Tuning a minibinder against a Salmonella epimerase

A lone tryptophan sits on a helix at this binding site, most of which is built from loops rich in charged side chains. The target is putative N-acetylmannosamine-6-phosphate 2-epimerase 2 from Salmonella typhimurium.

Target sequence: MSLLEQLDKNIAASGGLIVSCQPVPGSPLDKPEIVAAMALAAEQAGAVAVRIEGIDNLRMTRSLVSVPIIGIIKRDLDESPVRITPFLDDVDALAQAGAAIIAVDGTARQRPVAVEALLARIHHHHLLAMADCSSVDDGLACQRLGADIIGTTMSGYTTPDTPEEPDLPLVKALHDAGCRVIAEGRYNSPALAAEAIRYGAWAVTVGSAITRLEHICGWYNDALKKAAS

Starting minibinder, 75 residues: MSEAARELLAALRRIYERFYDDDDDAKQDQIFFLRSKYADTEFAPRLRELHEAFKKSDEPFREALKAYIEELASQ

A model of the two together, with the target as the first chain:
């Protein structure tokens, strides 16, 4: 049974939650052993996969979990807004560390390495390629280039105005166009995540609302301050 | 305060107000956009410093962002 067939089966059985285990950078929780513990807890709670950033985190997580890992490396480049897995060496490192799926930024923005080359390198390692996209055009272009999975990850993050709501219309448009869609980005409640499934998502990735303690505390603090004013 | 400074101040305040709503990918794109928009202005050096703070981690970035907002608002 291929990995896609295994995921299809597990998604049908459990509902299709993926947990992105990325603590706030510099947090006391931003340690490989804690990232791996979050991933294990997510697996025990029924997540069908976890999304992990960075080689040390991925190696530690691989040692603890049985679910597939979606691997990324985030880089902050001076000459490009692209952050997610921008280099071929990133792909090679993620493959060697035990990623089953590698995600790359699939947007049409200025970048050091073309998406086609990154996707081809992922397939050279016999892994699934995921493209983190911002629009229908990005998603279809990446699918034509060989991406196995299209994420809505970059929607709202490639313009100066970031919406508060998740991009459910993008999920539907990509699904209707025949893409295998992972909905990701601002699915901050179970109700919103469920709507993504109704709009055609194959699975839903939730990050901040599950794993970023400092952000969740901030949401509560802001609401309490507003109520007290 | 100039119109450009007022617009920049509003943009920086929006990033600060949404600090816990937006993830680091969104913040990167917002800071990269501001660096590009104001690249040939007197604001460019401080926006580069802000971007360098972002590269470190969230807390230095949040503190640098607050400090620059206060500096602009005082002019």
């Amino acid at each position: 049974m291929s990995l896609l067939e295994q995921l299809d089966k597990n998604i049908a059985a459990s509902g299709g939650l993926i947990v992105s285990c990325q603590p706030v950078p510099g947090s006391p929780l931003d340690k490989p052993e804690i990232v791996a513990a979050m991933a294990l807890a997510a697996e025990q709670a029924g997540a069908v996969a976890v999304r992990i950033e960075g080689i040390d985190n991925l190696r530690m997580t691989r040692s603890l979990v049985s679910v597939p890992i979606i691997g990324i490396i985030k880089r902050d480049l001076d000459e490009s807004p692209v952050r997610i897995t921008p280099f071929l060496d990133d792909v090679d490192a993620l493959a060697q560390a035990g990623a089953a799926i590698i995600a790359v930024d699939g947007t049409a923005r200025q970048r050091p390495v073309a998406v086609e080359a990154l996707l081809a390198r992922i397939h050279h390692h016999h892994l699934l390629a995921m493209a983190d996209c911002s629009s229908v055009d990005d998603g279809l272009a990446c699918q034509r280039l060989g991406a196995d999975i299209i994420g809505t990850t970059m929607s709202g993050y490639t313009t100066p105005d970031t919406p508060e709501e998740p991009d459910l219309p993008l999920v539907k448009a990509l699904h209707d166009a025949g893409c295998r869609v992972i909905a990701e980005g601002r699915y901050n409640s179970p109700a919103l995540a469920a709507e993504a499934i109704r709009y055609g998502a194959w699975a839903v990735t939730v990050g901040s609302a599950i794993t970023r303690l400092e952000h969740i505390c901030g949401w509560y603090n802001d609401a309490l301050k507003k109520a007290a004013s | 305060m100039s119109e450009a400074a007022r617009e920049l101040l509003a943009a920086l305040r929006r990033i600060y107000e949404r600090f816990y709503d937006d993830d680091d990918d969104a913040k990167q794109d917002q800071i990269f956009f501001l660096r590009s928009k104001y690249a040939d202005t007197e604001f460019a050096p401080r926006l580069r410093e802000l971007h360098e703070a972002f590269k470190k981690s969230d807390e230095p970035f949040r503190e640098a962002l607050k400090a620059y907002i206060e500096e602009l608002a005082s002019q």

All complexes here are modelled, and the outcomes drawn from them are predictions, not measurements. Substitutions are always in the binder, and each mutant is made from and compared with the best design so far, initially the starting one.

Q: Is D23L+A26L likely to harm binding?

A: Yes, likely very harmful. The binder's loop residue D23 and helix 2 residue A26 both rest against target Y157. The mutant cannot be placed reliably on the target. The leucines may crowd that tyrosine, but neither can be blamed alone.

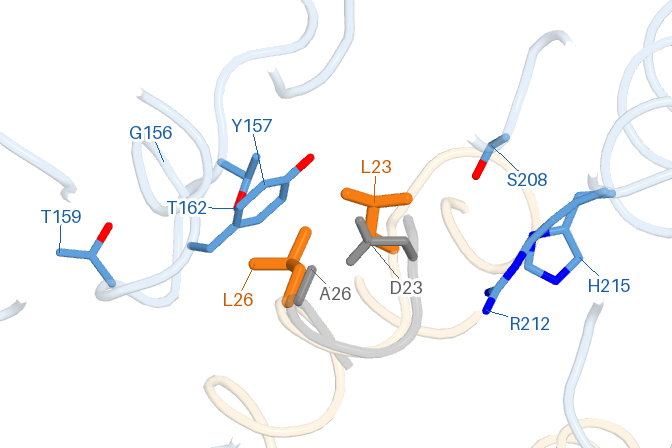
D23L+A26L near target Y157, T162 and R212, with old side chains gray, new ones orange and target residues blue. These views use one predicted model apiece and draw its polar contacts as dashes; the text goes by what most predictions agree on, which may be fewer bonds.

Q: Is the F32S mutant going to bind worse?

A: Yes, far worse, by prediction. F32 on binder helix 2 lies against target loop residues E79, S80 and P81. With serine, no dependable pose emerges, suggesting that this loop needs a broad ring to cover it.

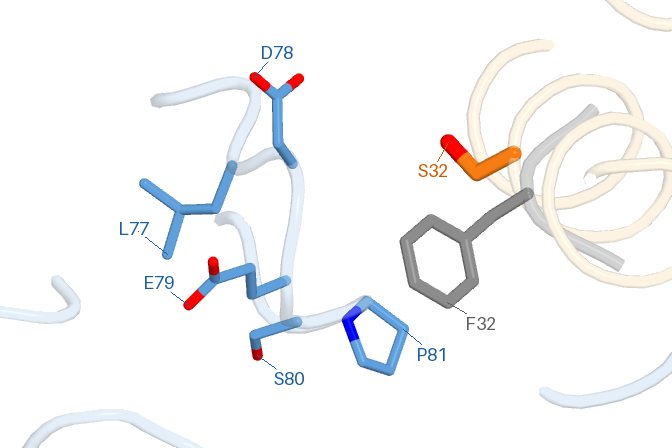
F32S beside target E79, S80 and P81.

Q: Is D24E deleterious to binding?

A: Yes, it is predicted to be. D24 on binder helix 2 forms salt bridges with target K74, R83 and R212. Glutamate keeps the charge, yet the pose becomes uncertain, so its extra length may fit poorly.

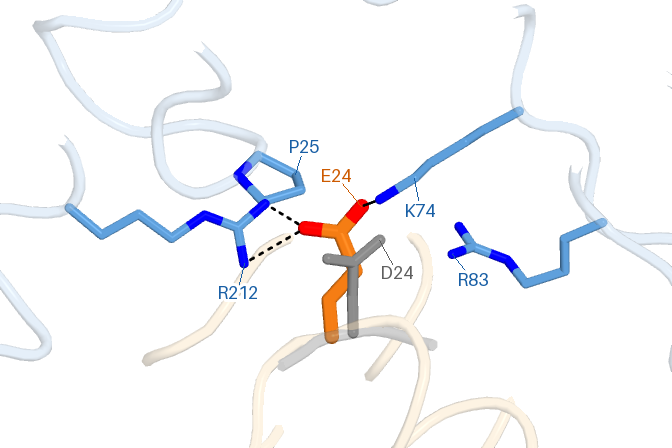
D24E among target K74, R83 and R212.

Q: Frankly, is Q30I bad news for binding?

A: Yes, predicted binding suffers badly. Q30 on binder helix 2 hydrogen-bonds to target T162. Isoleucine is branched and nonpolar, which may suit this polar spot poorly, though there is no trustworthy pose to inspect.

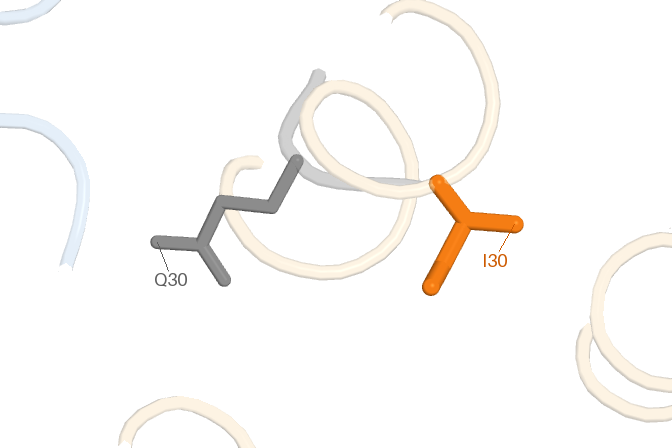
Q30I, with the old binder laid onto the new pose and no target residue near enough to draw.

Q: Were the binder to carry R14T+H51L, how would it fare?

A: Likely worse than the best design so far. R14 on binder helix 1 forms a salt bridge with target D161, while H51 on helix 3 only grazes target L77. Threonine cannot keep that bridge, but with paired substitutions and an unresolved pose, the cause stays open.

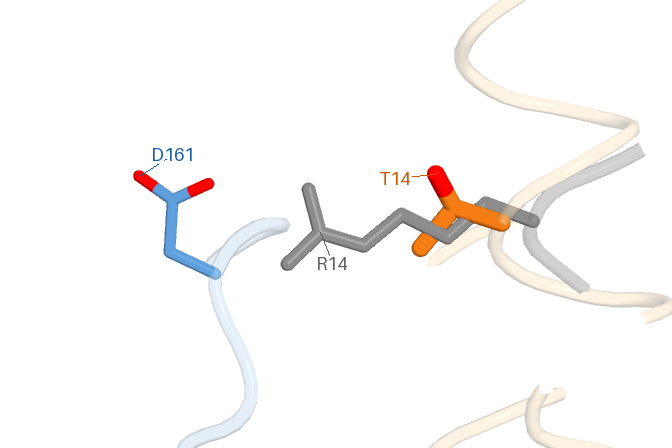
R14T beside target D161.

Q: Which way does affinity move with D24E+Q30Y?

A: Downward, in the prediction. These helix 2 positions originally meet the target's basic cluster and T162, and the mutant finds no convincing placement. D24E alone is also worse, so the tyrosine is not shown to add harm.

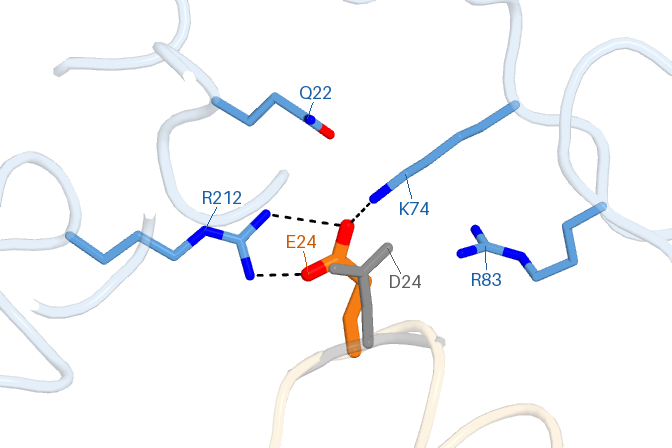
D24E with target Q22, K74, R83 and R212.

Q: Is S36K+H51W likely to harm binding?

A: No, likely a large benefit, and both substitutions are carried forward. On binder helix 2, S36 has no lasting partner, whereas K36 forms a salt bridge with target E79. On helix 3, W51 replaces a glancing touch on target L77 with packing on D76 and a hydrogen bond to D78. A positive charge and a large ring with a hydrogen-bond donor both plausibly suit this acidic loop, so neither gets sole credit.

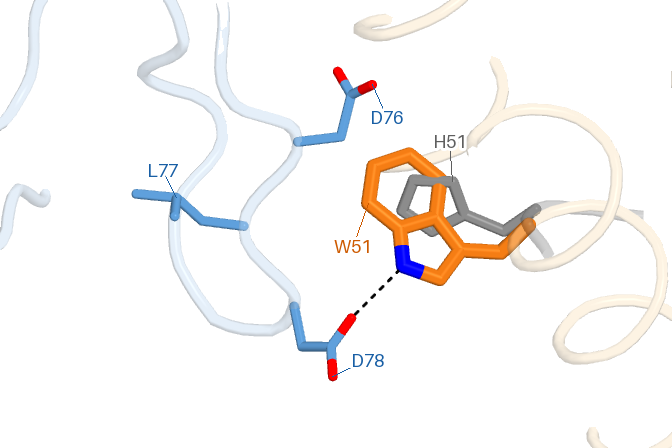
H51W against target D76, L77 and D78.

Q: Is the Q28W mutant going to bind worse?

A: Yes, it is expected to. Q28 on binder helix 2 hydrogen-bonds to the backbone of target P81 and leans on R83. Tryptophan keeps both and reaches target D76 and L77, but the binder's W51 shifts off D76. The tryptophans may compete for space.

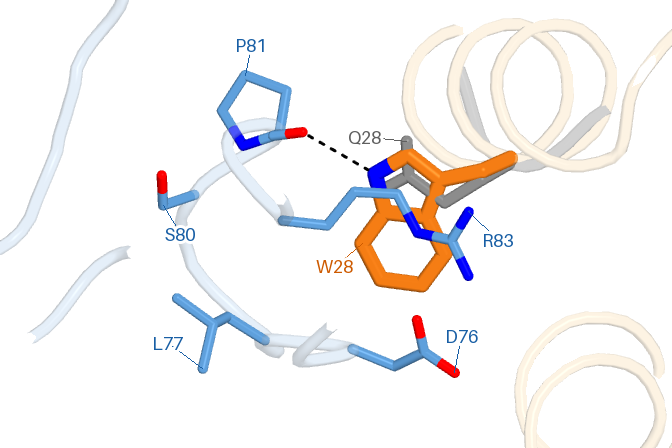
Q28W near target D76, L77, P81 and R83.

Q: Is R18Q deleterious to binding?

A: Yes, slightly, as modelled. R18 on binder helix 1 pairs with target E164, while neutral glutamine holds no consistent contact. The binder also loses hydrogen bonds to target H215 and W219, so the missing charge pair may be only part of the cost.

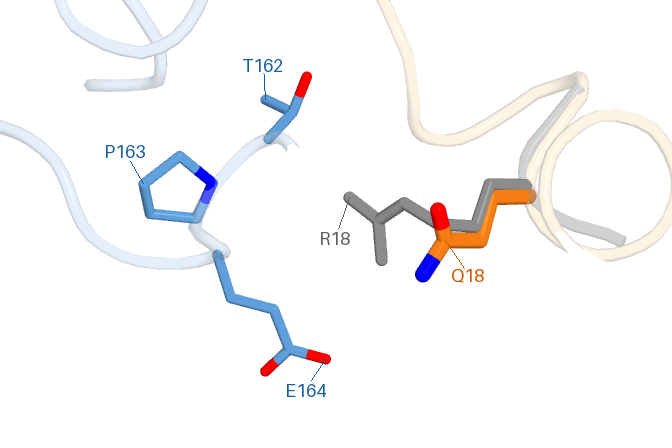
R18Q near target T162, P163 and E164.

Q: Plainly put, is F33R bad news for binding?

A: No, the prediction is neutral, and F33 stays. On binder helix 2, it rests on target P160. Arginine keeps that contact, touches target T159 and hydrogen-bonds to the T158 backbone. Salt bridges from the binder's R18 and K36 disappear, perhaps offsetting the gain.

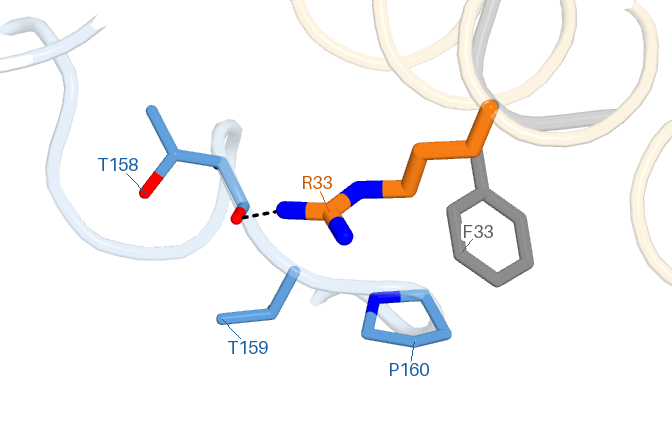
F33R beside target T158, T159 and P160.

Q: Were the binder to carry F32Y+R35E, how would it fare?

A: Likely worse. On binder helix 2, Y32 still covers target S80 and P81 and adds a hydrogen bond to the S80 backbone, but leaves E79. The binder's R35 bond to the backbone of target D78 is lost with glutamate, which this acidic loop may repel. Either substitution could be responsible.

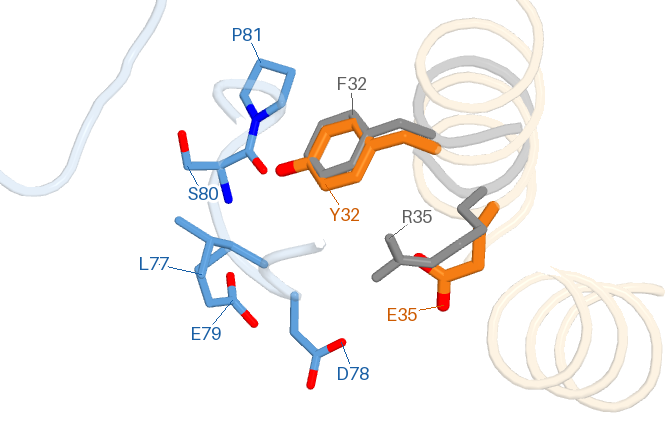
F32Y+R35E along target residues L77 to P81.

Q: Which way does affinity move with Y20T?

A: Predicted affinity stays about level, and Y20 is kept. On binder helix 1, threonine gives up the ring's contacts with target E214 and G218, but still touches H215 and keeps the backbone hydrogen bonds to H215 and W219. The ring therefore seems dispensable.

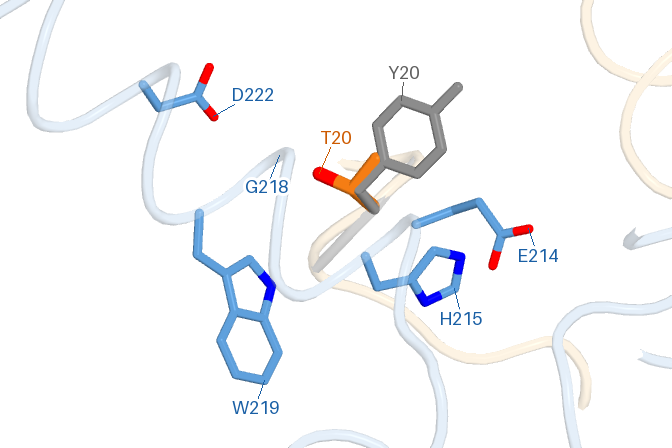
Y20T facing target E214, H215, G218 and W219.

Q: Is D29N likely to harm binding?

A: No, likely a slight benefit, and it is carried forward. On binder helix 2, asparagine trades a salt bridge with target R109 for hydrogen bonds to the backbone of Y157 and T159, still nestling against Y157 and T158. An amide can donate hydrogen bonds where a carboxylate cannot, which probably suits this loop.

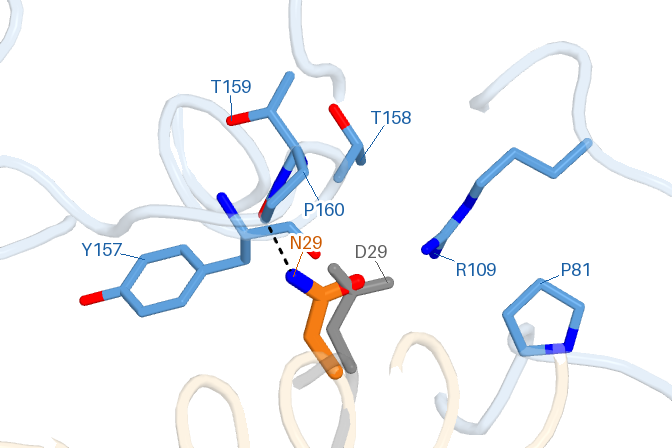
D29N among target R109, Y157, T158 and T159.

Q: Is the D21Y mutant going to bind worse?

A: No, it is predicted to bind better, and becomes the best design so far. D21 on binder helix 1 hydrogen-bonds to target W219 but sits near the like-charged D222. Tyrosine lies against both and hydrogen-bonds to D222, plausibly replacing repulsion with a useful contact.

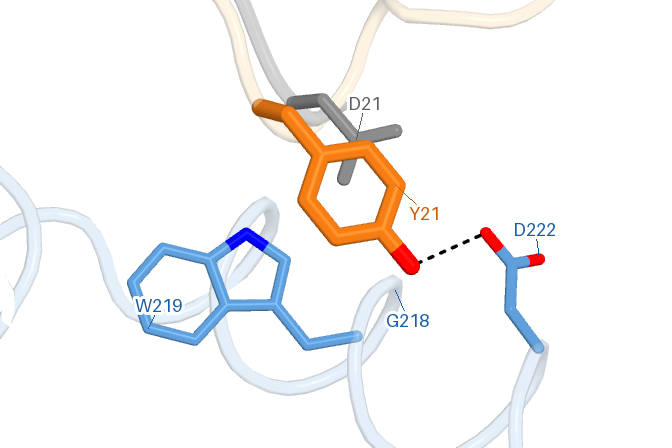
D21Y beside target W219 and D222.

Q: Is D24Q deleterious to binding?

A: No, it is computed to be neutral, and D24 stays. Glutamine loses the salt bridges to target K74, R83 and R212 and settles against target P25. The binder's D23 picks up target R212 and S208, which may compensate. Glutamine is as long as glutamate, so length alone does not explain the D24E result, obtained in an earlier design.

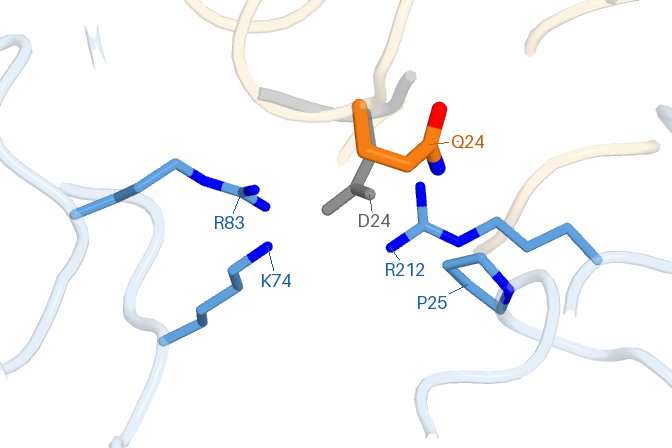
D24Q with target P25, K74, R83 and R212.

Q: Honestly, is D23H+F32D bad news for binding?

A: Yes, modelled binding falls sharply. In the binder's loop, H23 touches target Y157 just as aspartate does. On helix 2, D32 abandons target E79 and S80 and only brushes P81. Together with F32S, this points to the lost ring, although histidine is not tested alone.

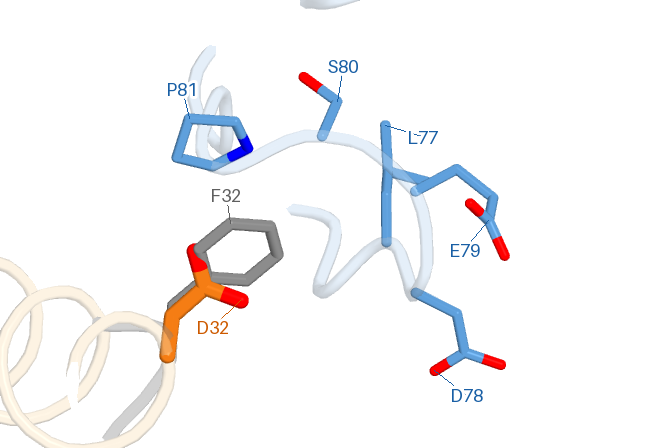
F32D beside target E79, S80 and P81.

Q: Were the binder to carry Y21D+F33R, how would it fare?

A: Likely on par with the best design so far, so neither is adopted. The binder's D21 loses the packing on target W219 and again brings negative charge near D222, while R33 adds contacts with target T158 and T159 to the one with P160. Separately, aspartate trails tyrosine and F33R is neutral, so the contacts do not fully explain the tie.

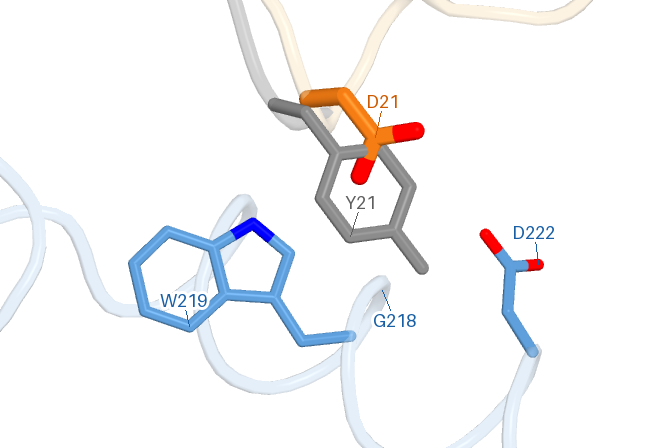
Y21D near target G218, W219 and D222.

The best design overall carries D21Y+D29N+S36K+H51W. Its interface is modelled with confidence, and it is predicted to bind far better than the start.

Final sequence: MSEAARELLAALRRIYERFYYDDDDAKQNQIFFLRKKYADTEFAPRLRELWEAFKKSDEPFREALKAYIEELASQ

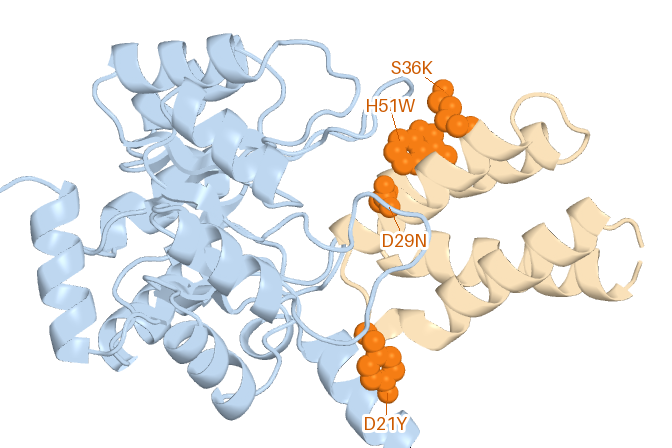
The final complex, with the target pale blue, the binder pale orange and side chains that differ from the start as orange spheres.

Along the target's loop from D76 to P81, the predictions favor phenylalanine at binder position 32 and the pairing of W51 with K36, though the lysine's salt bridge is absent from the final model. Against the target's loop from Y157 to T162, they favor amides at binder positions 29 and 30. Tyrosine at binder position 21 suits target W219 and D222, with less certainty alongside F33R. The target's basic cluster is met by the binder's D24 and D25, and its acidic D161 and E164 by the binder's R14 and R18.

Binder positions 20, 24 and 33 tolerate threonine, glutamine and arginine, respectively. The predictions disfavor a small side chain at binder position 32, isoleucine at 30, glutamate at 24, and a tryptophan at 28 alongside W51.